An exposed β-strand edge next to a hydrophobic patch poses a double chemical problem: the backbone offers hydrogen bonds that demand the proper register, while the side chains beside it, ringed by charged residues, present a shape to be matched. That was the site here, on the C-terminal domain of CinA type S from Klebsiella pneumoniae. The structures and outcomes that follow were all predicted, with no measurement of affinity behind them.

The target sequence was: MTDSELMQLSEKIGRALKARGATVTTAESCTGGWIAKAITDIAGSSAWFERGFVTYSNEAKSQMIGVSEATLRDNGAVSEPVVVEMAIGALRAARADYAISVAASPGRMAAASKSRSARYGSASPA

The starting design, a 93-residue minibinder, was: PRPRFLVRLVLPDFNLSPEARRLAERPALAALLLALYGGREFDLSDPDFDFDAIRDPDVRRAFREFRRAAREAGDPDAYRFRIRREEDEDDDQ

Structure prediction before any mutation:
């Protein structure tokens, strides 16, 4: 798959959002903002994408987009409940119509401390 | 006005390599596009997943290629994707 195929997806997204007069935002963790980059590679994308959030730490997720500290504590940052709250928080903060949230495994330092339990227990200790 | 929509992706242990991240870009955008087309929740790891039910060939290719790459990496759980709409979140409508 080529970069042109990625741009075709993003172009279709832009056309659909523009036709609806709608906007999208992003909340990305451990991905470096690559979703927002793909969206903004399209000329004119400021019409449907005004802002996105890149939050690495649990503190940033809570302070910037309102992810509950209890949710982070009880489920871990790479979890369905957290990405749901990331999306809701970004949607509200950006006042957008659509939100994409992505959470990925943390860096090697954090993964190494949990790597053995994560082999069969993706559900981390509470 | 249209209901708000949330597209959510969890990439558990998805490799931090630049190549793995680039592989995840396309299915993330494809999932948003499906939500814009009015798509429903799906599980890409389902062995009976019907790629031909996806009308958009760019979306179909993005999902198919990502699933193939995840299988080659030997971690079928590495590509669990969920699309969920906001209305499903508040009252499970």
């Amino acid at each position: 798959m080529t970069d042109s195929e990625l741009m075709q997806l993003s172009e279709k997204i832009g056309r659909a959002l523009k036709a609806r007069g709608a906007t999208v935002t992003t909340a990305e963790s451990c991905t470096g903002g690559w979703i927002a980059k793909a969206i903004t590679d399209i000329a004119g994308s400021s019409a449907w994408f005004e802002r996105g959030f890149v939050t690495y730490s649990n503190e940033a997720k809570s302070q910037m987009i309102g992810v509950s500290e209890a949710t982070l504590r009880d489920n871990g940052a790479v979890s369905e409940p957290v990405v749901v709250e990331m999306a809701i928080g970004a949607l509200r903060a950006a006042r957008a119509d659509y939100a994409i949230s992505v959470a990925a495994s943390p860096g090697r330092m954090a993964a190494a401390s949990k790597s053995r339990s994560a082999r069969y227990g993706s559900a981390s200790p509470a | 006005p249209r209901p708000r929509f949330l597209v959510r992706l969890v990439l558990p242990d998805f490799n931090l390599s630049p190549e793995a991240r680039r592989l995840a870009e396309r299915p993330a955008l494809a999932a948003l596009l499906l939500a814009l087309y009015g798509g429903r929740e799906f599980d890409l790891s389902d062995p009976d997943f019907d790629f031909d039910a996806i009308r958009d060939p760019d979306v179909r290719r993005a999902f198919r290629e990502f699933r193939r790459a995840a299988r080659e990496a030997g971690d079928p759980d590495a590509y669990r994707f969920r699309i969920r709409r906001e209305e499903d979140e508040d009252d499970d409508q």

In the starting model, the binder's first strand paired with the target's backbone between D97 and S105. Its first helix lay across target L6, L9, I13, W34 and their neighbours, and binder D56 and D58 formed salt bridges with target K12. Each candidate was made from the current lead, initially this design, and replacements always refer to the binder.

The first candidate, L11A/R26Q, underperformed the start in silico. At the end of the pairing strand, L11 had rested against target V102 and A104 and hydrogen-bonded to the backbone of A103 and S105; alanine kept only the links to A103 and A104. In the first helix, R26 had bonded to the backbone of target M1 and T2 and lain along M1, L6 and L9, whereas glutamine reached only M1. Both replacements thinned the interface, so neither could be blamed alone.

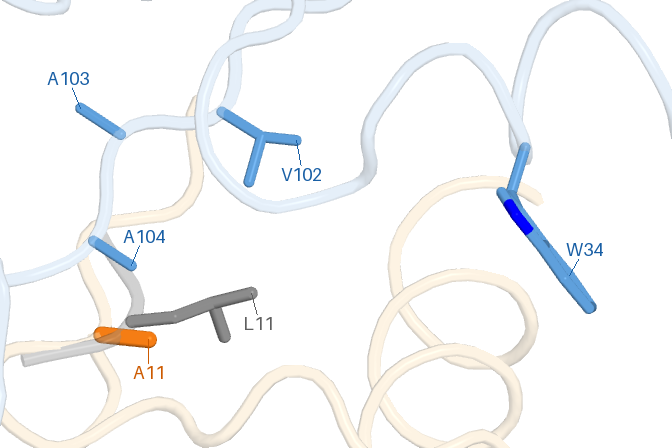
Binder L11A near target W34, V102, A103 and A104, with the old side chain in gray, the new one in orange and target residues in blue. Each close-up shows one of several predicted models, with close polar atoms joined by dashes; the discussion ignores those that don't recur across predictions.

A24G/Y37I, both in the first helix, was expected to hurt binding. Losing the methyl group of A24 all but removed its contact with target W34, and binder A28 came away from target W34 and I35. Position 37 only grazed the target with either side chain. Glycine may have cost both packing and helix stability, though its effect was not isolated.

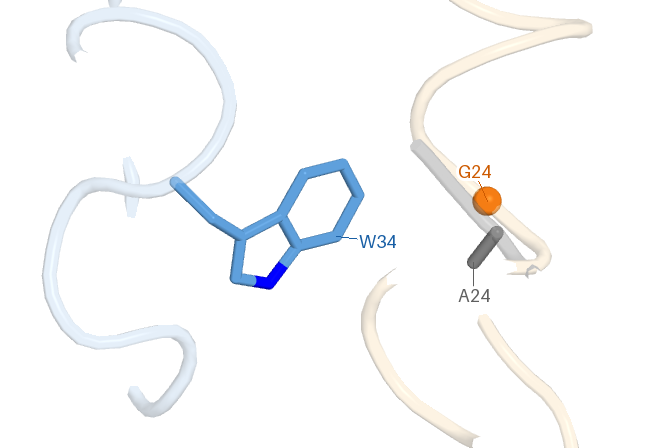
Binder A24G beside target W34.

Next came R26Q/L32Y, which underperformed in silico and left the starting design in the lead. Glutamine again retained only target M1. Further along the helix, L32 had sat among target I13, V24, Y98 and I100. Tyrosine kept these and added L17, but binder A28, L29 and L36 lost their respective contacts with target W34, L9 and I13. The larger ring may have propped the helix away from the surface, or the losses at position 26 may have been enough.

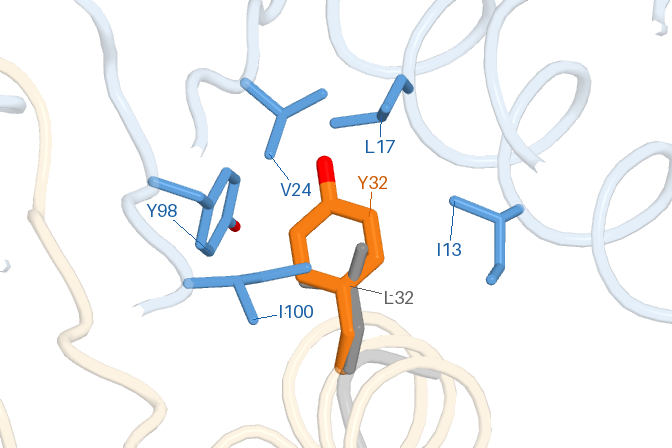
Binder L32Y among target I13, L17, V24, Y98 and I100.

The single replacement L36I outperformed the start in silico and became the current lead. Late in the first helix, leucine had touched target I13, A16, L17 and Y98, with a hydrogen bond from its backbone to R20. Isoleucine kept that bond and exchanged I13 for packing against R20. Elsewhere, binder R2 gained a hydrogen bond to the backbone of target G21, and binder E86 met target L91. Since the two side chains are isomers, the benefit probably came from shape, with branching nearer the backbone suiting this edge of the patch.

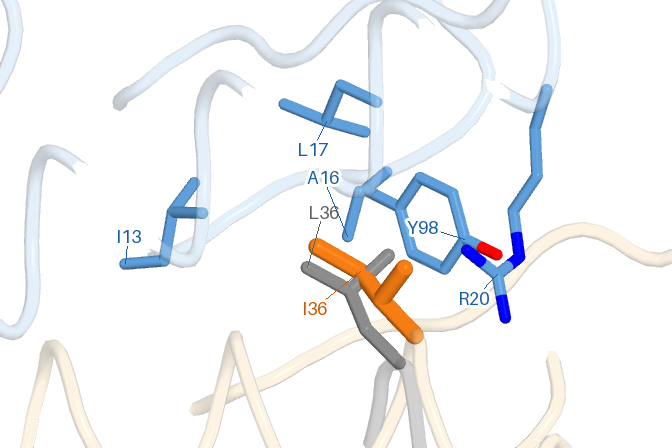
Binder L36I with target I13, A16, L17, R20 and Y98.

With Y37R/D75S, predicted binding was essentially unchanged, and the lead stood. Tyrosine had skimmed target K12, A16 and R20, and arginine merely skimmed K12 and R20. Loop position 75 had no lasting contact before or after. Both seemed too peripheral to matter much, even with a positive charge placed near basic target residues.

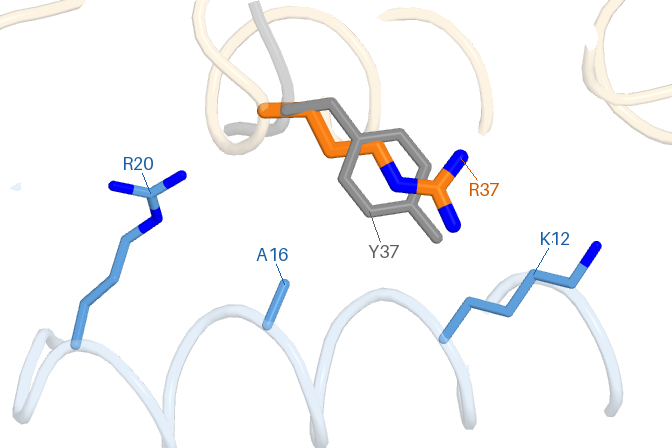
Binder Y37R near target K12, A16 and R20.

R2K/L33Y was expected to hurt severely. In the binder's N-terminal loop, lysine preserved arginine's salt bridge to target D97 and its bond to G21, but lost the bond to the R20 backbone and the packing against A22 and D97. In the helix, tyrosine touched target K12 and I13 just as leucine had, while binder A28 lost target W34. Lysine's more limited hydrogen bonding or crowding by the ring could have contributed, but the contacts did not readily explain so large a drop.

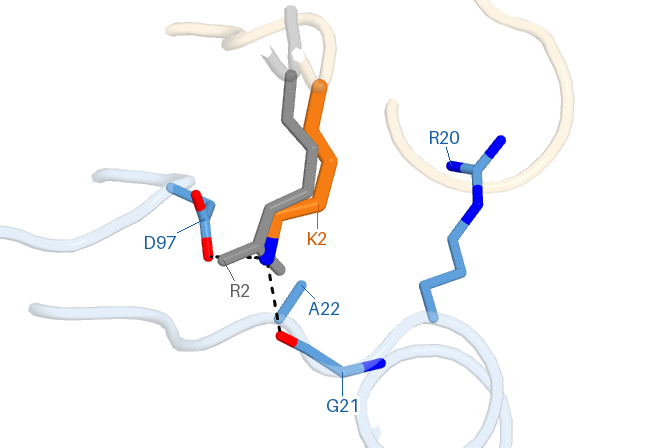
Binder R2K with target R20, G21, A22 and D97.

L16D, in the loop after the pairing strand, performed on a par with the current lead in silico and was not kept. Leucine had leaned on target S105; aspartate lay against R108 instead, and the binder shifted on the target. An acid is a reasonable neighbour for arginine, but the exchange apparently brought no net gain.

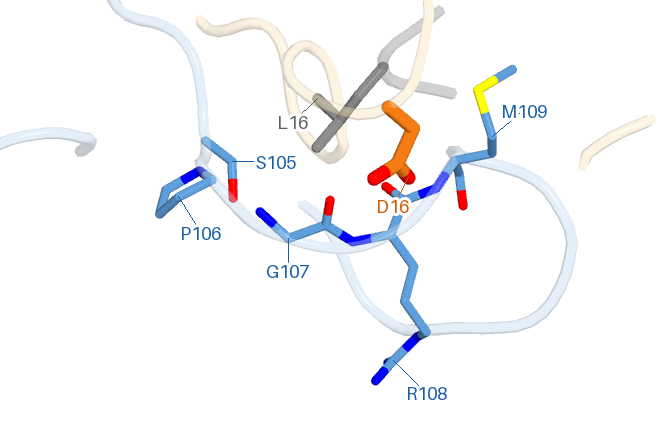
Binder L16D beside target S105, P106, G107, R108 and M109.

The candidate carrying E25P/L29G underperformed in silico. From the middle of the first helix, L29 had reached target L6, L9, S10 and I13, while glycine scarcely brushed I13. Proline retained glutamate's contacts with target L6 and W34, and the binder's placement moved. Emptying a hydrophobic contact was a plausible cause, although both proline and glycine can also destabilize a helix.

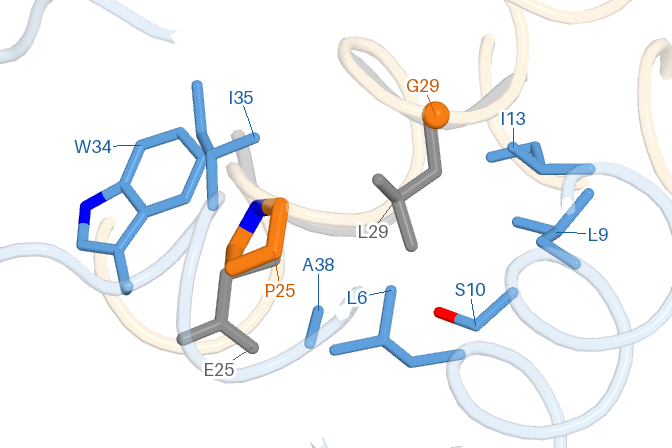
Binder L29G and E25P with target L6, L9, S10, I13, W34, I35 and A38.

On its own, F81L was expected to make little difference, and the lead stayed as it was. This position in the second strand made no persistent contact with the target as either residue. Binder R82 picked up target E80 while binder R26 let go of target L6, with no evident net effect.

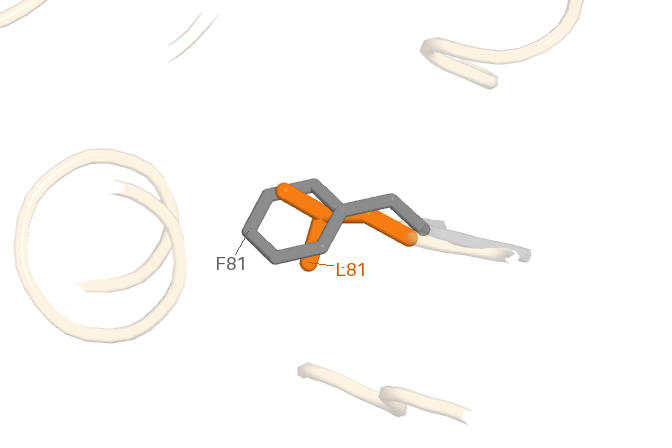
Binder F81L, with no target residue close enough to be drawn.

E25A/F81L outperformed the current lead in silico, and both replacements were carried forward alongside L36I. Glutamate at helix position 25 had lain against target L6 and W34; alanine sat against L6 and I35. Binder R21 and R22 now reached target W34, and binder L16 reached C30, although binder A28 lost W34 and I36 lost both target A16 and its hydrogen bond to R20. Because F81L alone had been neutral on the same lead, E25A was the likely source of the gain. A small, helix-favouring side chain presumably suited this nonpolar surface better than a carboxylate.

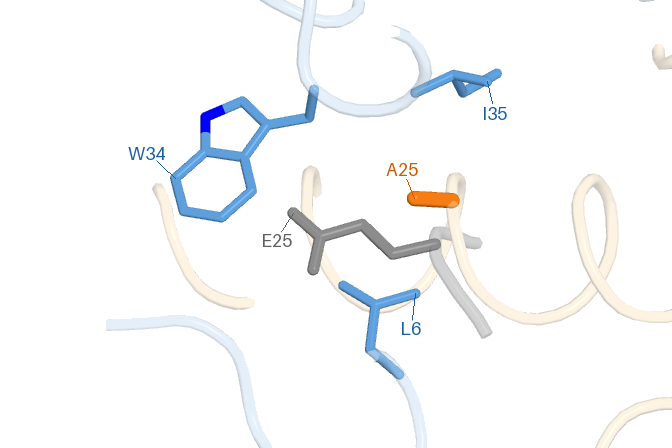
Binder E25A against target L6, W34 and I35.

Relative to that new lead, R2V/L9I was expected to hurt. Valine at loop position 2 touched target Y98, but gave up arginine's salt bridge to D97, its bond to the R20 backbone and its packing on A22 and D97. In the strand, isoleucine preserved leucine's backbone pairing with target S101 and A103 and its contact with V102. The lost polar interactions were the more obvious explanation, though a cost from the strand replacement could not be excluded.

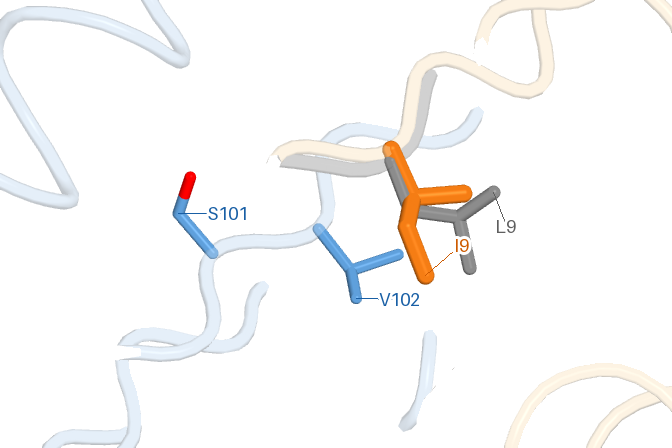
Binder L9I beside target S101 and V102.

L33I/Y37H came out about level in silico and was set aside. Isoleucine added target L9 to the K12 and I13 that leucine had touched, and histidine settled against target A16, where tyrosine had only brushed K12 and R20. Earlier in the same helix, binder A28 lost target I35 and binder A30 lost target L9. The packing seemed to have been redistributed without being improved.

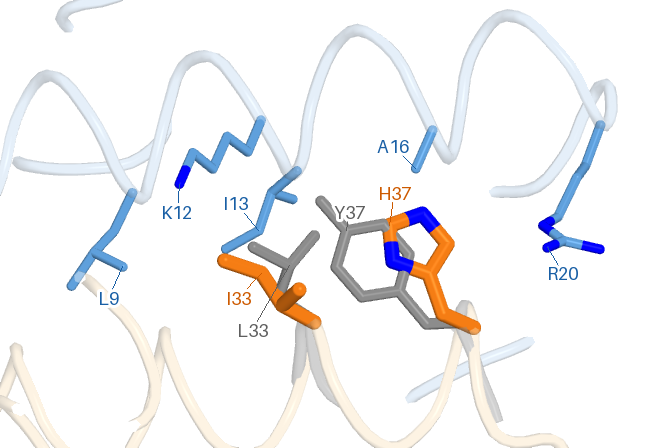
Binder L33I and Y37H with target L9, K12, I13, A16 and R20.

The pair R26L/A70M was expected to help, and this candidate became the current lead. In the preceding lead, R26 had formed a salt bridge with target E5 and touched L6. Leucine gave up the bridge and lay against both M1 and L6, a sensible match of nonpolar side chains. Position 70, in the second helix, had no stable target contact as alanine or methionine. The visible chemistry therefore lay at position 26, but no candidate separated the two replacements.

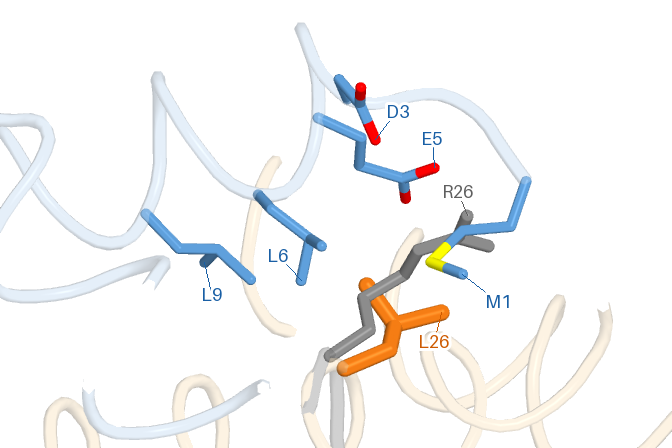
Binder R26L near target M1, D3, E5, L6 and L9.

V7G/Y37Q underperformed by a wide margin in silico. At the centre of the pairing strand, glycine maintained the backbone bonds to target A99 and S101 but lost valine's packing against I100, and binder F5 lost its backbone bond to target D97. Position 37 remained marginal as glutamine. Given the earlier tolerance of arginine and histidine there, suspicion fell on the glycine, which removed a hydrophobic contact and probably loosened the strand.

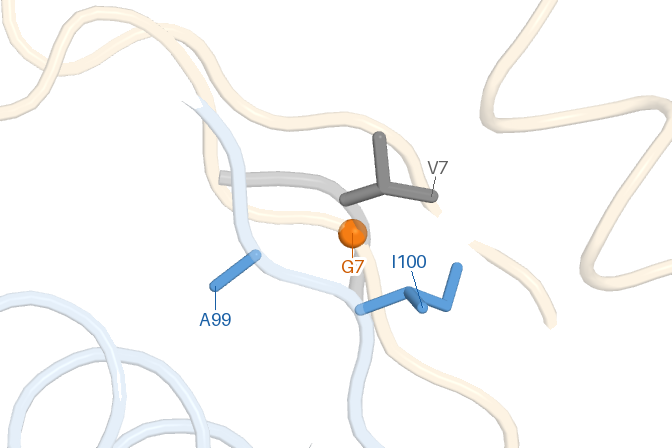
Binder V7G beside target A99 and I100.

No appreciable change in binding was predicted for L6Y/R8Q, so the lead was retained. Both sat on the strand's other face, toward a target helix. Tyrosine kept leucine's contacts with target A87, I88 and L91 and added V84 and A99. Glutamine still touched target V83, with a hydrogen bond to E80 in place of arginine's salt bridge. Bridges from binder D13 to target R108 and binder D90 to target R92 also disappeared, perhaps offsetting the extra packing.

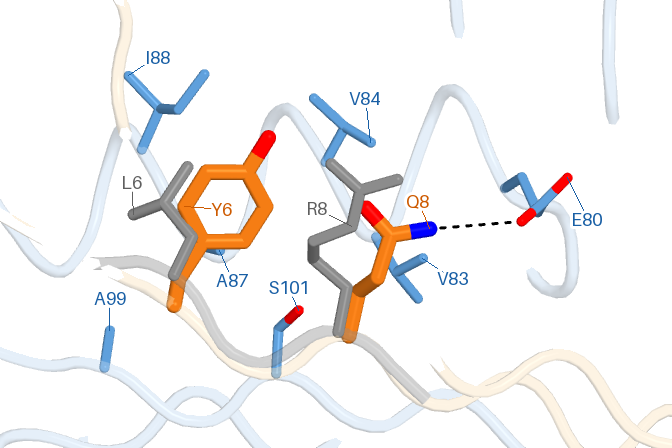
Binder L6Y and R8Q with target E80, V83, V84, A87, I88, A99 and S101.

F5Q/A25P was expected to hurt greatly. Like phenylalanine, glutamine at the start of the strand paired with target D97 and A99 and touched Y98, while proline kept alanine's contacts with target L6, W34 and I35. With only scattered gains and losses elsewhere, the contacts explained little. A polar amide may have been a poor substitute for an aromatic ring against Y98, and proline may have strained the helix.

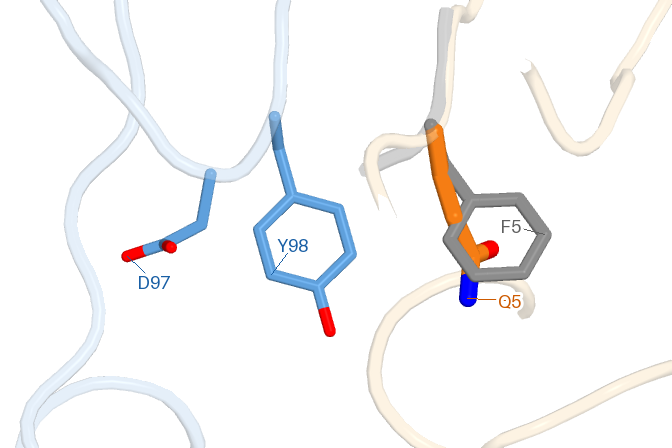
Binder F5Q beside target D97 and Y98.

In silico, F5Q/I36L heavily underperformed the current lead. Glutamine still touched target Y98 and paired with A99, but this time lost the backbone bond to D97. The restored leucine at position 36 added target I13, A16 and a hydrogen bond to R20, whereas binder R2 lost its bond to R20 and binder L6 and E86 lost target L91. F5Q was common to two large declines, which implicated it, although undoing the earlier L36I gain may also have counted.

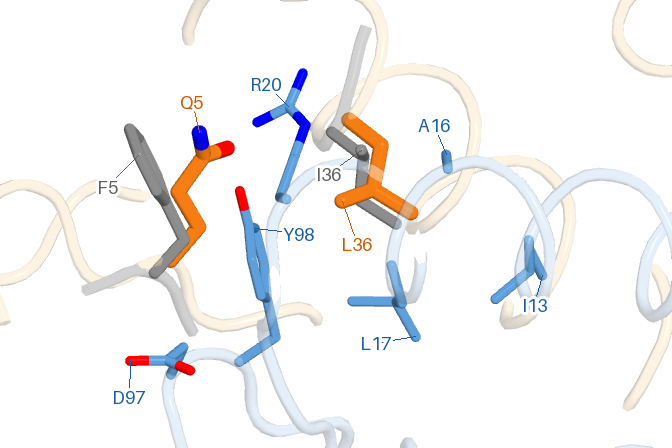
Binder I36L and F5Q with target I13, A16, L17, R20, D97 and Y98.

The best design overall was thus the lead established by R26L/A70M, carrying E25A/R26L/L36I/A70M/F81L relative to the start. It far outperformed the starting design in silico, and its interface was predicted with confidence.

Its sequence was: PRPRFLVRLVLPDFNLSPEARRLAALPALAALLLAIYGGREFDLSDPDFDFDAIRDPDVRRAFREFRRAMREAGDPDAYRLRIRREEDEDDDQ

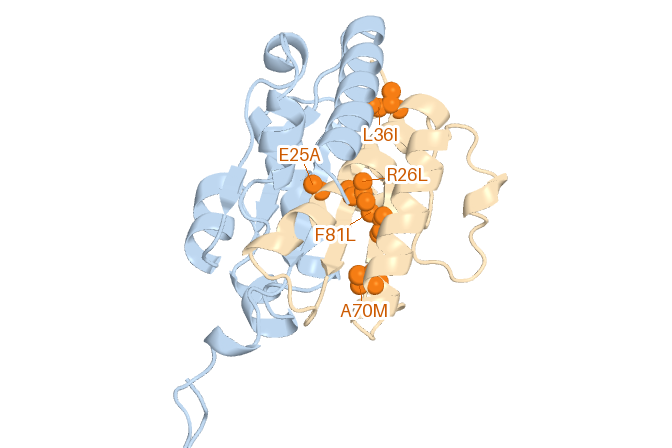
The whole final complex, with the target in pale blue, the binder in pale orange and side chains that differ from the start as orange spheres.

What the predictions favoured against this target was a strand paired along its D97 to S105 edge and furnished with hydrophobic side chains: binder F5, V7, L9 and L11 against target Y98, I100, V102 and A104. Beside it, they favoured a helix with a closely fitted aliphatic face. That meant a small alanine at binder position 25, leucines at 26, 29 and 32, leucine or isoleucine at 33, and isoleucine at 36, with the cleanest evidence at 25 and 36. At the rim, the best model matched charges, placing binder R2 against target D97 and binder D56 and D58 against target K12, though that acidic pair was never varied.

Binder positions 6, 8, 16, 37, 75 and 81 each accepted a replacement without a net predicted cost. The things to avoid, inferred mostly from paired replacements, were glycine at packing positions, proline in the first helix, tyrosine at 32 or 33, glutamine at 5 or 26, trimming L11 and giving up R2. Added contacts alone did not ensure a predicted gain; the models favoured nonpolar side chains of suitable size and shape on a well-supported strand and helix.